Researcher: The target is a DUF7344 domain-containing protein from Natronococcus, possibly just one domain of it: MSRRDVTESSPRTVWRLLADPHRRYLLERLHPGEPVTLSSLAAEIAARDRGEPVEAVDPPRRRRVEIALAHNHLPRLADWGVVAYDPSTNQVVLTADRETRRLLEASLRWIC

The starting binder is a nanobody, numbered sequentially along the chain: QVQLQESGGGLVQAGGSLRLSCAASGRKVVLPTWAWFRQTPGKEREFVAAIRIFDGKTLYADSVKGRLTISRGNAKNTVSLQMNVLKPDDTAVYYCAAAVSNSSNEYDYWGQGTQVTVSS

Modelled complex:
Amino acid sequence: MSRRDVTESSPRTVWRLLADPHRRYLLERLHPGEPVTLSSLAAEIAARDRGEPVEAVDPPRRRRVEIALAHNHLPRLADWGVVAYDPSTNQVVLTADRETRRLLEASLRWIC
Amino acid sequence: QVQLQESGGGLVQAGGSLRLSCAASGRKVVLPTWAWFRQTPGKEREFVAAIRIFDGKTLYADSVKGRLTISRGNAKNTVSLQMNVLKPDDTAVYYCAAAVSNSSNEYDYWGQGTQVTVSS
Repeated sequence: MSRRDVTESSPRTVWRLLADPHRRYLLERLHPGEPVTLSSLAAEIAARDRGEPVEAVDPPRRRRVEIALAHNHLPRLADWGVVAYDPSTNQVVLTADRETRRLLEASLRWIC
Repeated sequence: QVQLQESGGGLVQAGGSLRLSCAASGRKVVLPTWAWFRQTPGKEREFVAAIRIFDGKTLYADSVKGRLTISRGNAKNTVSLQMNVLKPDDTAVYYCAAAVSNSSNEYDYWGQGTQVTVSS
């Protein structure tokens, strides 16, 4: 059974994956082999959304971002094999191979 | 750094079974893809099997399909290769490999190998 593959997808499908600014942040922030906790990512994103330091993020805002990551953004990215999210350790890691990363990076430069 | 260490190699009679294991140690790194390769003297290294840890997807070389099984090990950061119905042609040094991404043909870390010898 095959997973979806970004390199085999239409440009429109890739653009939809990259349309959301939180998904773009995740792809720029995460690195192969180096996990980051969901809580840390959520705090970073919440801070970025308001242009404030991470220490200023209140717990309800962080939690709302956590929920969106866990139930929307991470499942989408995982379905394409781009990230892995482990709920038992609450860790997220980039799993996209080199070819996929290069395609996503090139696409991100066009959007910015 | 990350070190991969194979174990479980040895001498076995044709038709027999052997179970290889590979464990990662050293720096803590997430390794989504693991594989086994093998090499006989004078020949190029040959792909045997691969597994993607997070979705369990596997891939096998045609020459070993149905006889060898790659699986997640019992411990974290381990994989195993169950080898059944072994033939003298399976004699080789078996290498464990792992990657930091979902790759089928690029591996970042390699073990030093373990010898498997199948006698008639």

Modeller: Every structure and outcome here, and so everything said about binding, is computed rather than measured.

Researcher: What does V30→M in the binder's CDR1 do?

Modeller: It ranks far worse than the starting design. V30 rests against the target's G33, P35 and V93, and its backbone forms a hydrogen bond with that of G33. With methionine, the prediction finds no reliable placement for the nanobody, so there are no new contacts to explain the drop. The starting sequence remains the working design.

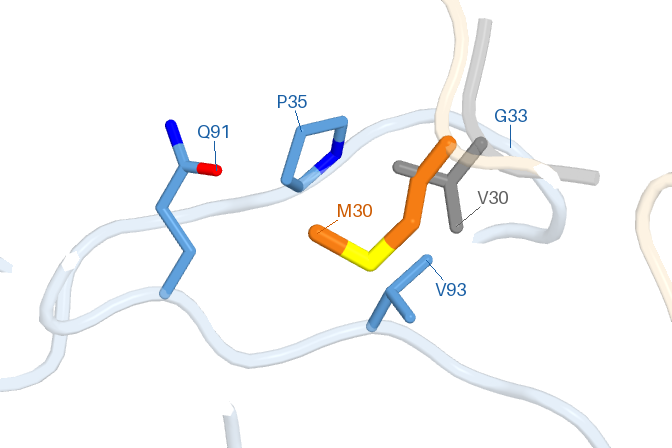
V30→M near the target's G33, P35, Q91 and V93, with the old side chain in gray, the new one in orange and target residues in blue. Only one of the repeated predictions is pictured each time, with dashes for its possible hydrogen bonds; only those that persist from model to model count as bonds in the text.

Researcher: And S101→T, in CDR3?

Modeller: That variant is predicted to bind better. Serine lies against the target's D97, while threonine also reaches the target's P32 and A96. It keeps the hydroxyl and adds a methyl group, which plausibly fills space between these two target loops while staying polar enough to sit beside an aspartate. T101 goes into the working design.

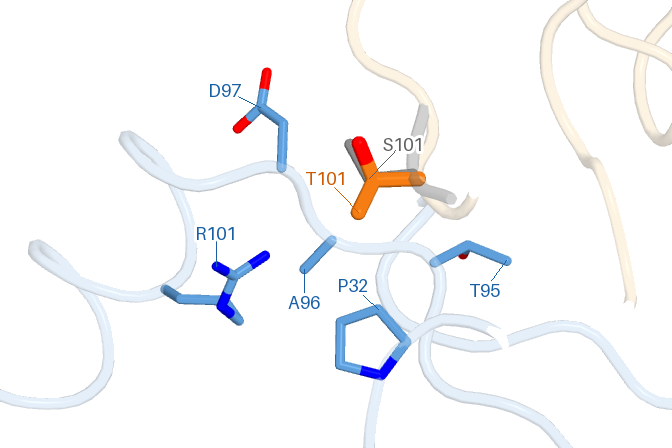
S101→T with the target's P32, T95, A96, D97 and R101.

Researcher: On that background, what about V30→M + V100→I?

Modeller: The pair is inferior by the score. In the working design, V30 touches the target's P35 and V93, and methionine meets the same residues. In CDR3, isoleucine simply takes over valine's contacts with the target's P32 and G33. Both side chains grow without finding new partners, though that doesn't explain the decline or show which mutation causes it. Neither is kept.

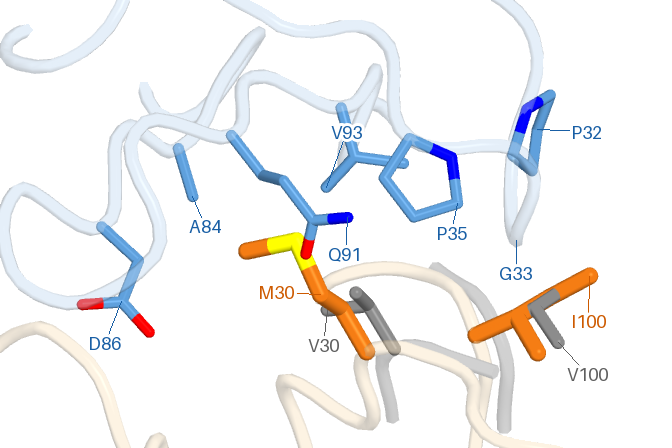
V30→M + V100→I with the target's P32, G33, P35, A84, D86, Q91 and V93.

Researcher: Suppose CDR2 changes along with them: V30→M + F54→Y + D55→M + V100→I.

Modeller: This combination ranks better and becomes the working design. M30 now extends beyond the target's P35 and V93 to A84 and Q91, spreading a flexible, nonpolar side chain over the target's strands. Y54 stays on A84, as phenylalanine did, and I100 keeps valine's contacts with the target's P32 and G33.

D55 formed a salt bridge with the target's R3 in the starting design, but by this stage it only grazes M1. Methionine instead settles against the target's G81, where the lack of a side chain may leave room for it. The CDR2 mutations are all that separates this variant from the previous one, so one or both make the difference, perhaps partly by changing how M30 is seated.

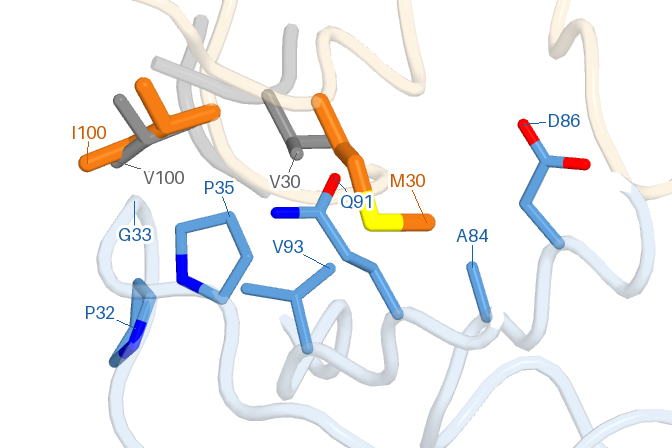
V30→M and V100→I, two of this variant's mutations, with the target's P32, G33, P35, A84, D86, Q91 and V93.

Researcher: How does Y54→Q + T101→V compare?

Modeller: It is predicted to bind much worse, and the working design stands. Glutamine still touches the target's A84, but offers a polar amide where there was a broad ring. Valine keeps threonine's contacts with the target's P32, A96 and D97 and adds T95, though it has no hydroxyl to offer these partly polar surroundings. Elsewhere, the binder's M30 loses touch with the target's P35. Losing either the ring or the hydroxyl could be responsible.

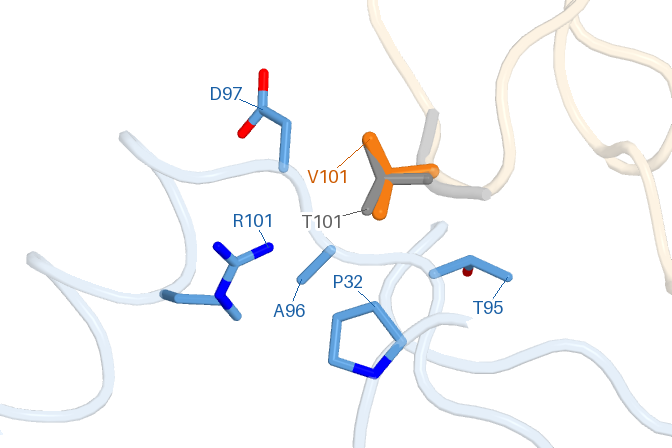
T101→V with the target's P32, T95, A96, D97 and R101.

Researcher: What happens with I100→S + E106→D, both in CDR3?

Modeller: The variant ranks worse. Serine still touches the target's P32 but no longer covers G33. E106 forms a salt bridge with R98 on a target helix, whereas aspartate, with the same charge but one carbon fewer, makes no lasting contact. The binder's M30 picks up the target's V92, which evidently doesn't compensate. Lost reach is a reasonable explanation at either position, and I100 and E106 both stay.

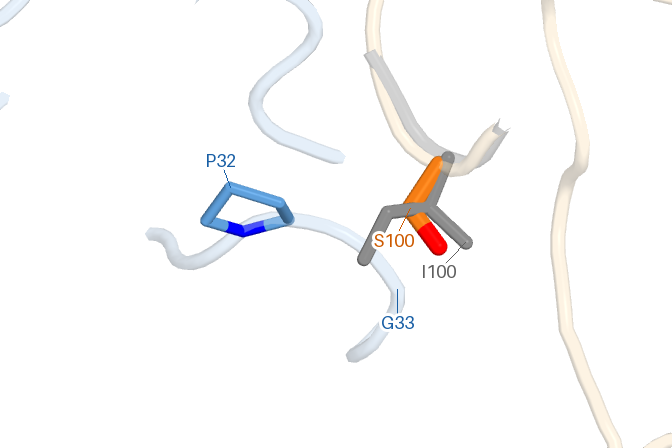
I100→S with the target's P32 and G33.

Researcher: What about M55→I alone?

Modeller: By the score, isoleucine is inferior, so methionine stays. The contact with the target's G81 gives way to one with S2, near the target's N-terminus. Both side chains are hydrophobic, which suggests that shape matters: methionine is long and unbranched, while isoleucine branches next to the backbone and may be unable to reach the same spot.

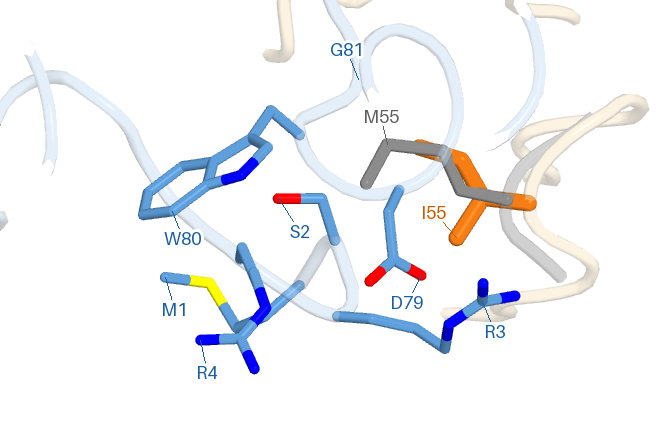
M55→I with the target's M1, S2, R3, R4, D79, W80 and G81.

Researcher: Take R27→Y + M55→L + T58→I + I100→P, spread over all three CDRs.

Modeller: Together they rank far worse, and none is carried forward. The binder's R27 hydrogen-bonds to the backbone of the target's G33, while tyrosine lies against G33 and P35 without that bond. Leucine at 55 leaves the target's G81 for R3, and isoleucine at 58 loses threonine's faint contact with M1. Proline at 100 only brushes the target's G33 and L94, giving up isoleucine's hold on the target's P32.

The nanobody also shifts. Its V29 moves onto the target's P35, Q91 and V93, while its M30 comes away from P35, A84 and Q91. Proline's rigid backbone might reshape CDR3, but no single mutation can be blamed.

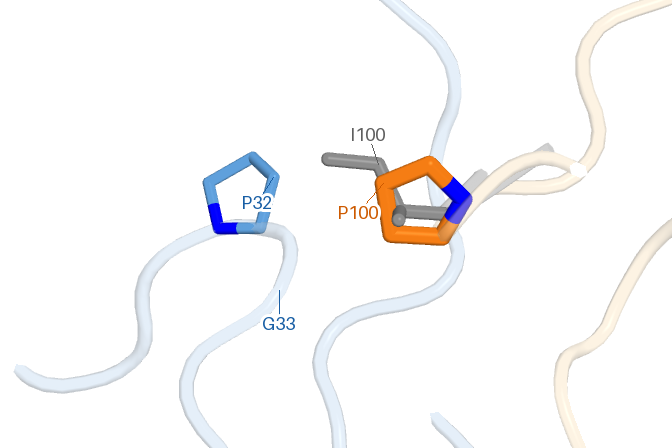
I100→P with the target's P32 and G33.

Researcher: How does an aromatic residue fare at position 30, with M30→Y?

Modeller: Predicted binding is much worse. Tyrosine keeps the target's A84 and V93 and adds T95, but loses P35 and Q91. The binder adopts a different position, with its Y54 against the target's A78 and Y85 and hydrogen-bonded to the Y85 backbone, and its M55 off G81. A rigid ring probably cannot follow this surface as methionine does, and the new contacts don't make up for the rearrangement. The working design keeps M30.

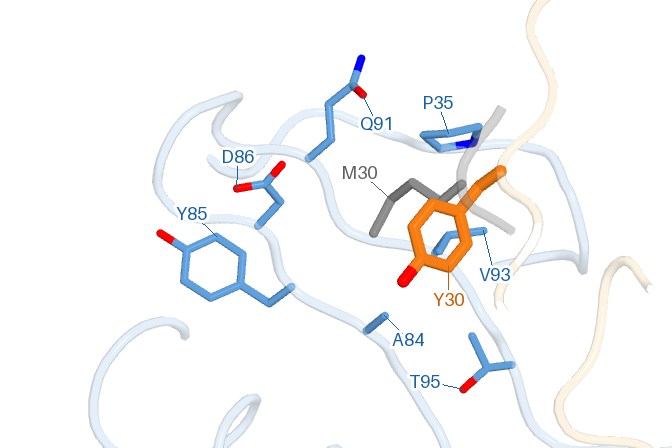
M30→Y with the target's P35, A84, Y85, D86, Q91, V93 and T95.

Researcher: And T58→Y + I100→V + N102→H + S103→I?

Modeller: That set is far inferior by the score and is dropped. No dependable binding arrangement emerges, so only the old contacts can guide us. T58 and S103 just skim the target's M1 and D97, respectively, and I100 covers the target's P32 and G33, as valine did earlier. N102 hydrogen-bonds to the backbone of the target's G81 and to T95, and also pairs backbone to backbone with T95. Histidine may not reproduce the geometry of that small amide, but this variant doesn't isolate its effect.

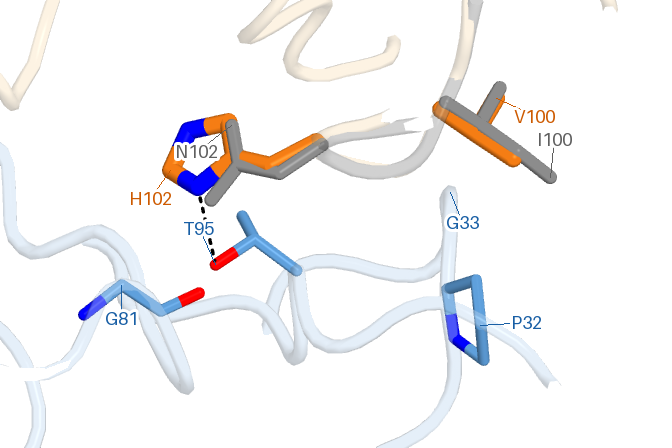
N102→H and I100→V with the target's P32, G33, G81 and T95.

Researcher: What does Y54→E do by itself?

Modeller: It ranks far worse, again without a trustworthy placement, so Y54 stays. Tyrosine rests on the target's A84, a small nonpolar side chain on a strand, where a carboxylate would probably be costly to shield from water. A preference for an aromatic ring here fits the earlier phenylalanine, and also the poor showing of the variant containing glutamine.

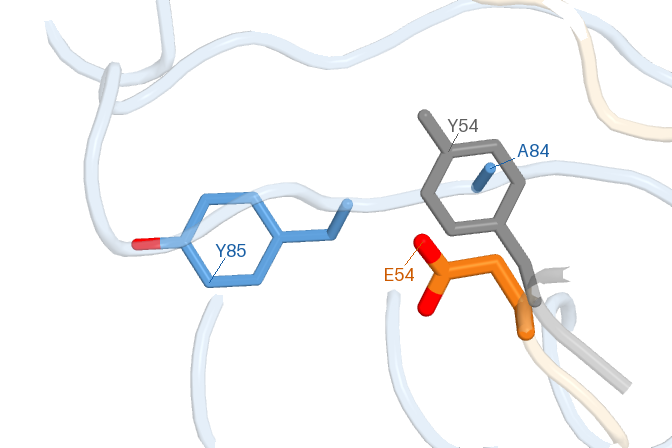
Y54→E with the target's A84 and Y85.

Researcher: What about T58→V, further along CDR2?

Modeller: The ranking is about the same. Threonine has only a marginal contact with the target's M1, and the similarly shaped valine has no consistent one. The hydroxyl seems to matter little at this fringe of the interface. With nothing gained, the working design retains T58.

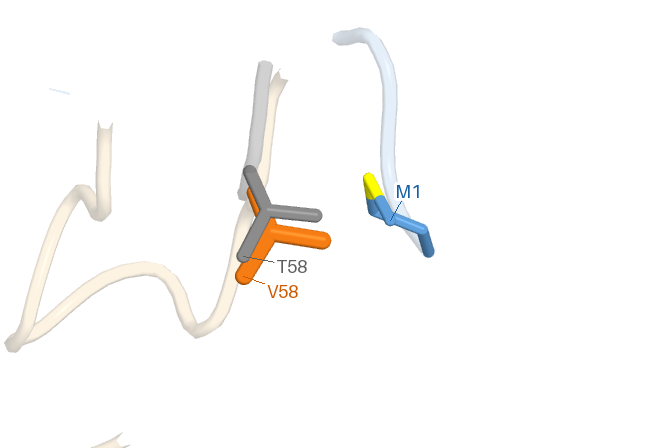
T58→V with the target's M1.

Researcher: How about P32→L + K57→W, in the binder's CDR1 and CDR2?

Modeller: This pair is predicted to bind far worse and is not adopted. The binder's P32 sits against the target's T95, and its K57 against R3, but the variant yields no convincing complex to compare. Leucine may loosen a loop that proline holds in shape, or tryptophan may be too bulky. The two effects can't be separated.

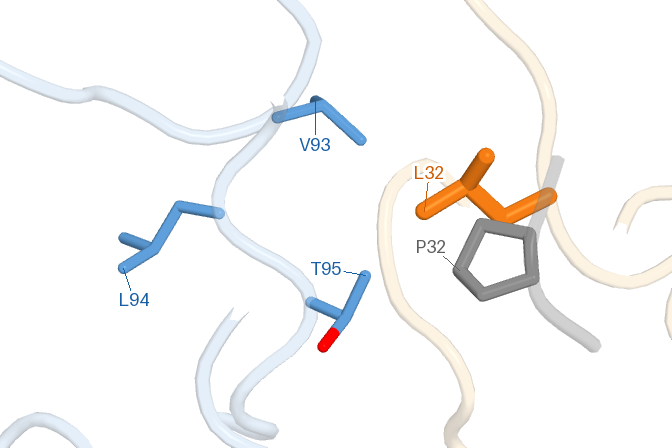
The binder's P32→L with the target's V93, L94 and T95.

Researcher: And removing a side chain altogether, with R27→G?

Modeller: The score is essentially unchanged. Arginine's hydrogen bond to the backbone of the target's G33 disappears, and glycine makes no steady contact in its place. That bond appears dispensable, perhaps because water can satisfy the same groups. R27 remains, since the mutation brings no advantage.

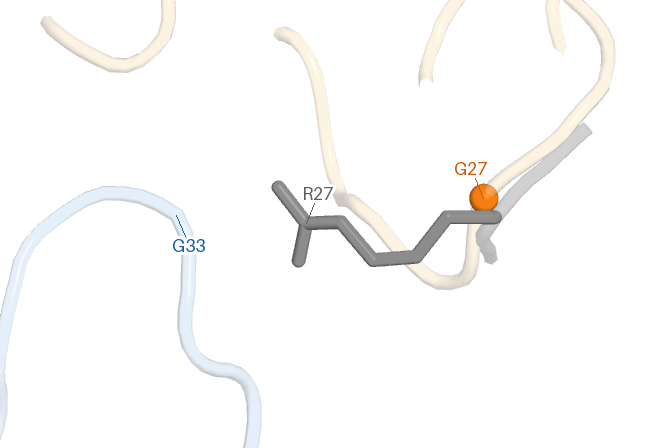
R27→G with the target's G33.

Researcher: What does S103→Y do in CDR3?

Modeller: It ranks much worse, so serine is retained. S103 only lightly touches the target's D97, whereas tyrosine lies against R3 and the nanobody's position changes. The large ring may not fit beside the binder's N102 without disturbing the interface. A residue with little contact can still have little room to grow.

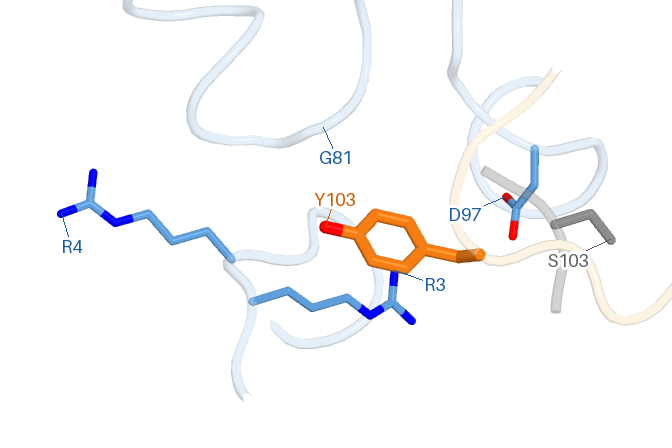
S103→Y with the target's R3, R4, G81 and D97.

Researcher: What about L59→V in CDR2 + S104→V in CDR3?

Modeller: This variant is superior by the score, and both mutations join the working design. Neither position has a steady contact with the target before or after, so the contacts don't explain the gain. Valine restricts backbone flexibility and might help hold the loops in a useful shape, but that is conjecture, and either mutation could be responsible.

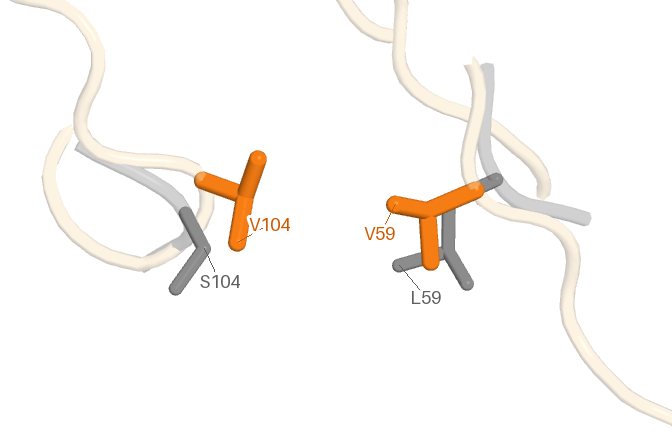
L59→V + S104→V, with no target residue close enough to be drawn.

Researcher: Which design is the best overall?

Modeller: The one with V30→M + F54→Y + D55→M + L59→V + V100→I + S101→T + S104→V. It ranks far better than the starting design, and its interface is predicted with confidence.

Its sequence is: QVQLQESGGGLVQAGGSLRLSCAASGRKVMLPTWAWFRQTPGKEREFVAAIRIYMGKTVYADSVKGRLTISRGNAKNTVSLQMNVLKPDDTAVYYCAAAITNSVNEYDYWGQGTQVTVSS

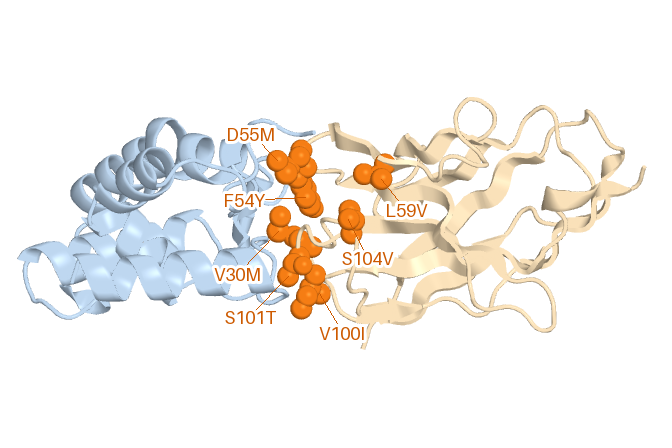
The whole final complex, with the target in pale blue, the binder in pale orange and the side chains that differ from the start as orange spheres.

Researcher: So what does this target want from a binder?

Modeller: The predictions favor nonpolar cover over its strands and nearby loops. The binder's M30 spans the target's P35, A84, Q91 and V93, though methionine appears useful there only alongside the CDR2 mutations. Position 54 suits an aromatic ring on the target's A84, and position 55 a long, unbranched side chain reaching G81. The binder's P32 rests on the target's T95.

In CDR3, the favored arrangement has a branched nonpolar residue at 100 on the target's P32 and G33, and threonine at 101 between the target's P32, A96 and D97. N102 supplies hydrogen bonds to the target's G81 and T95, and E106 is long enough to pair with R98, although neither is changed on its own. Positions 27 and 58 look more forgiving.

The predictions argue against tyrosine at 30 or 103, an acidic residue at 54 and isoleucine at 55. Less certainly, because these mutations come in groups, they discourage shortening 100 or 106, placing proline at 100, and replacing the binder's P32 or N102.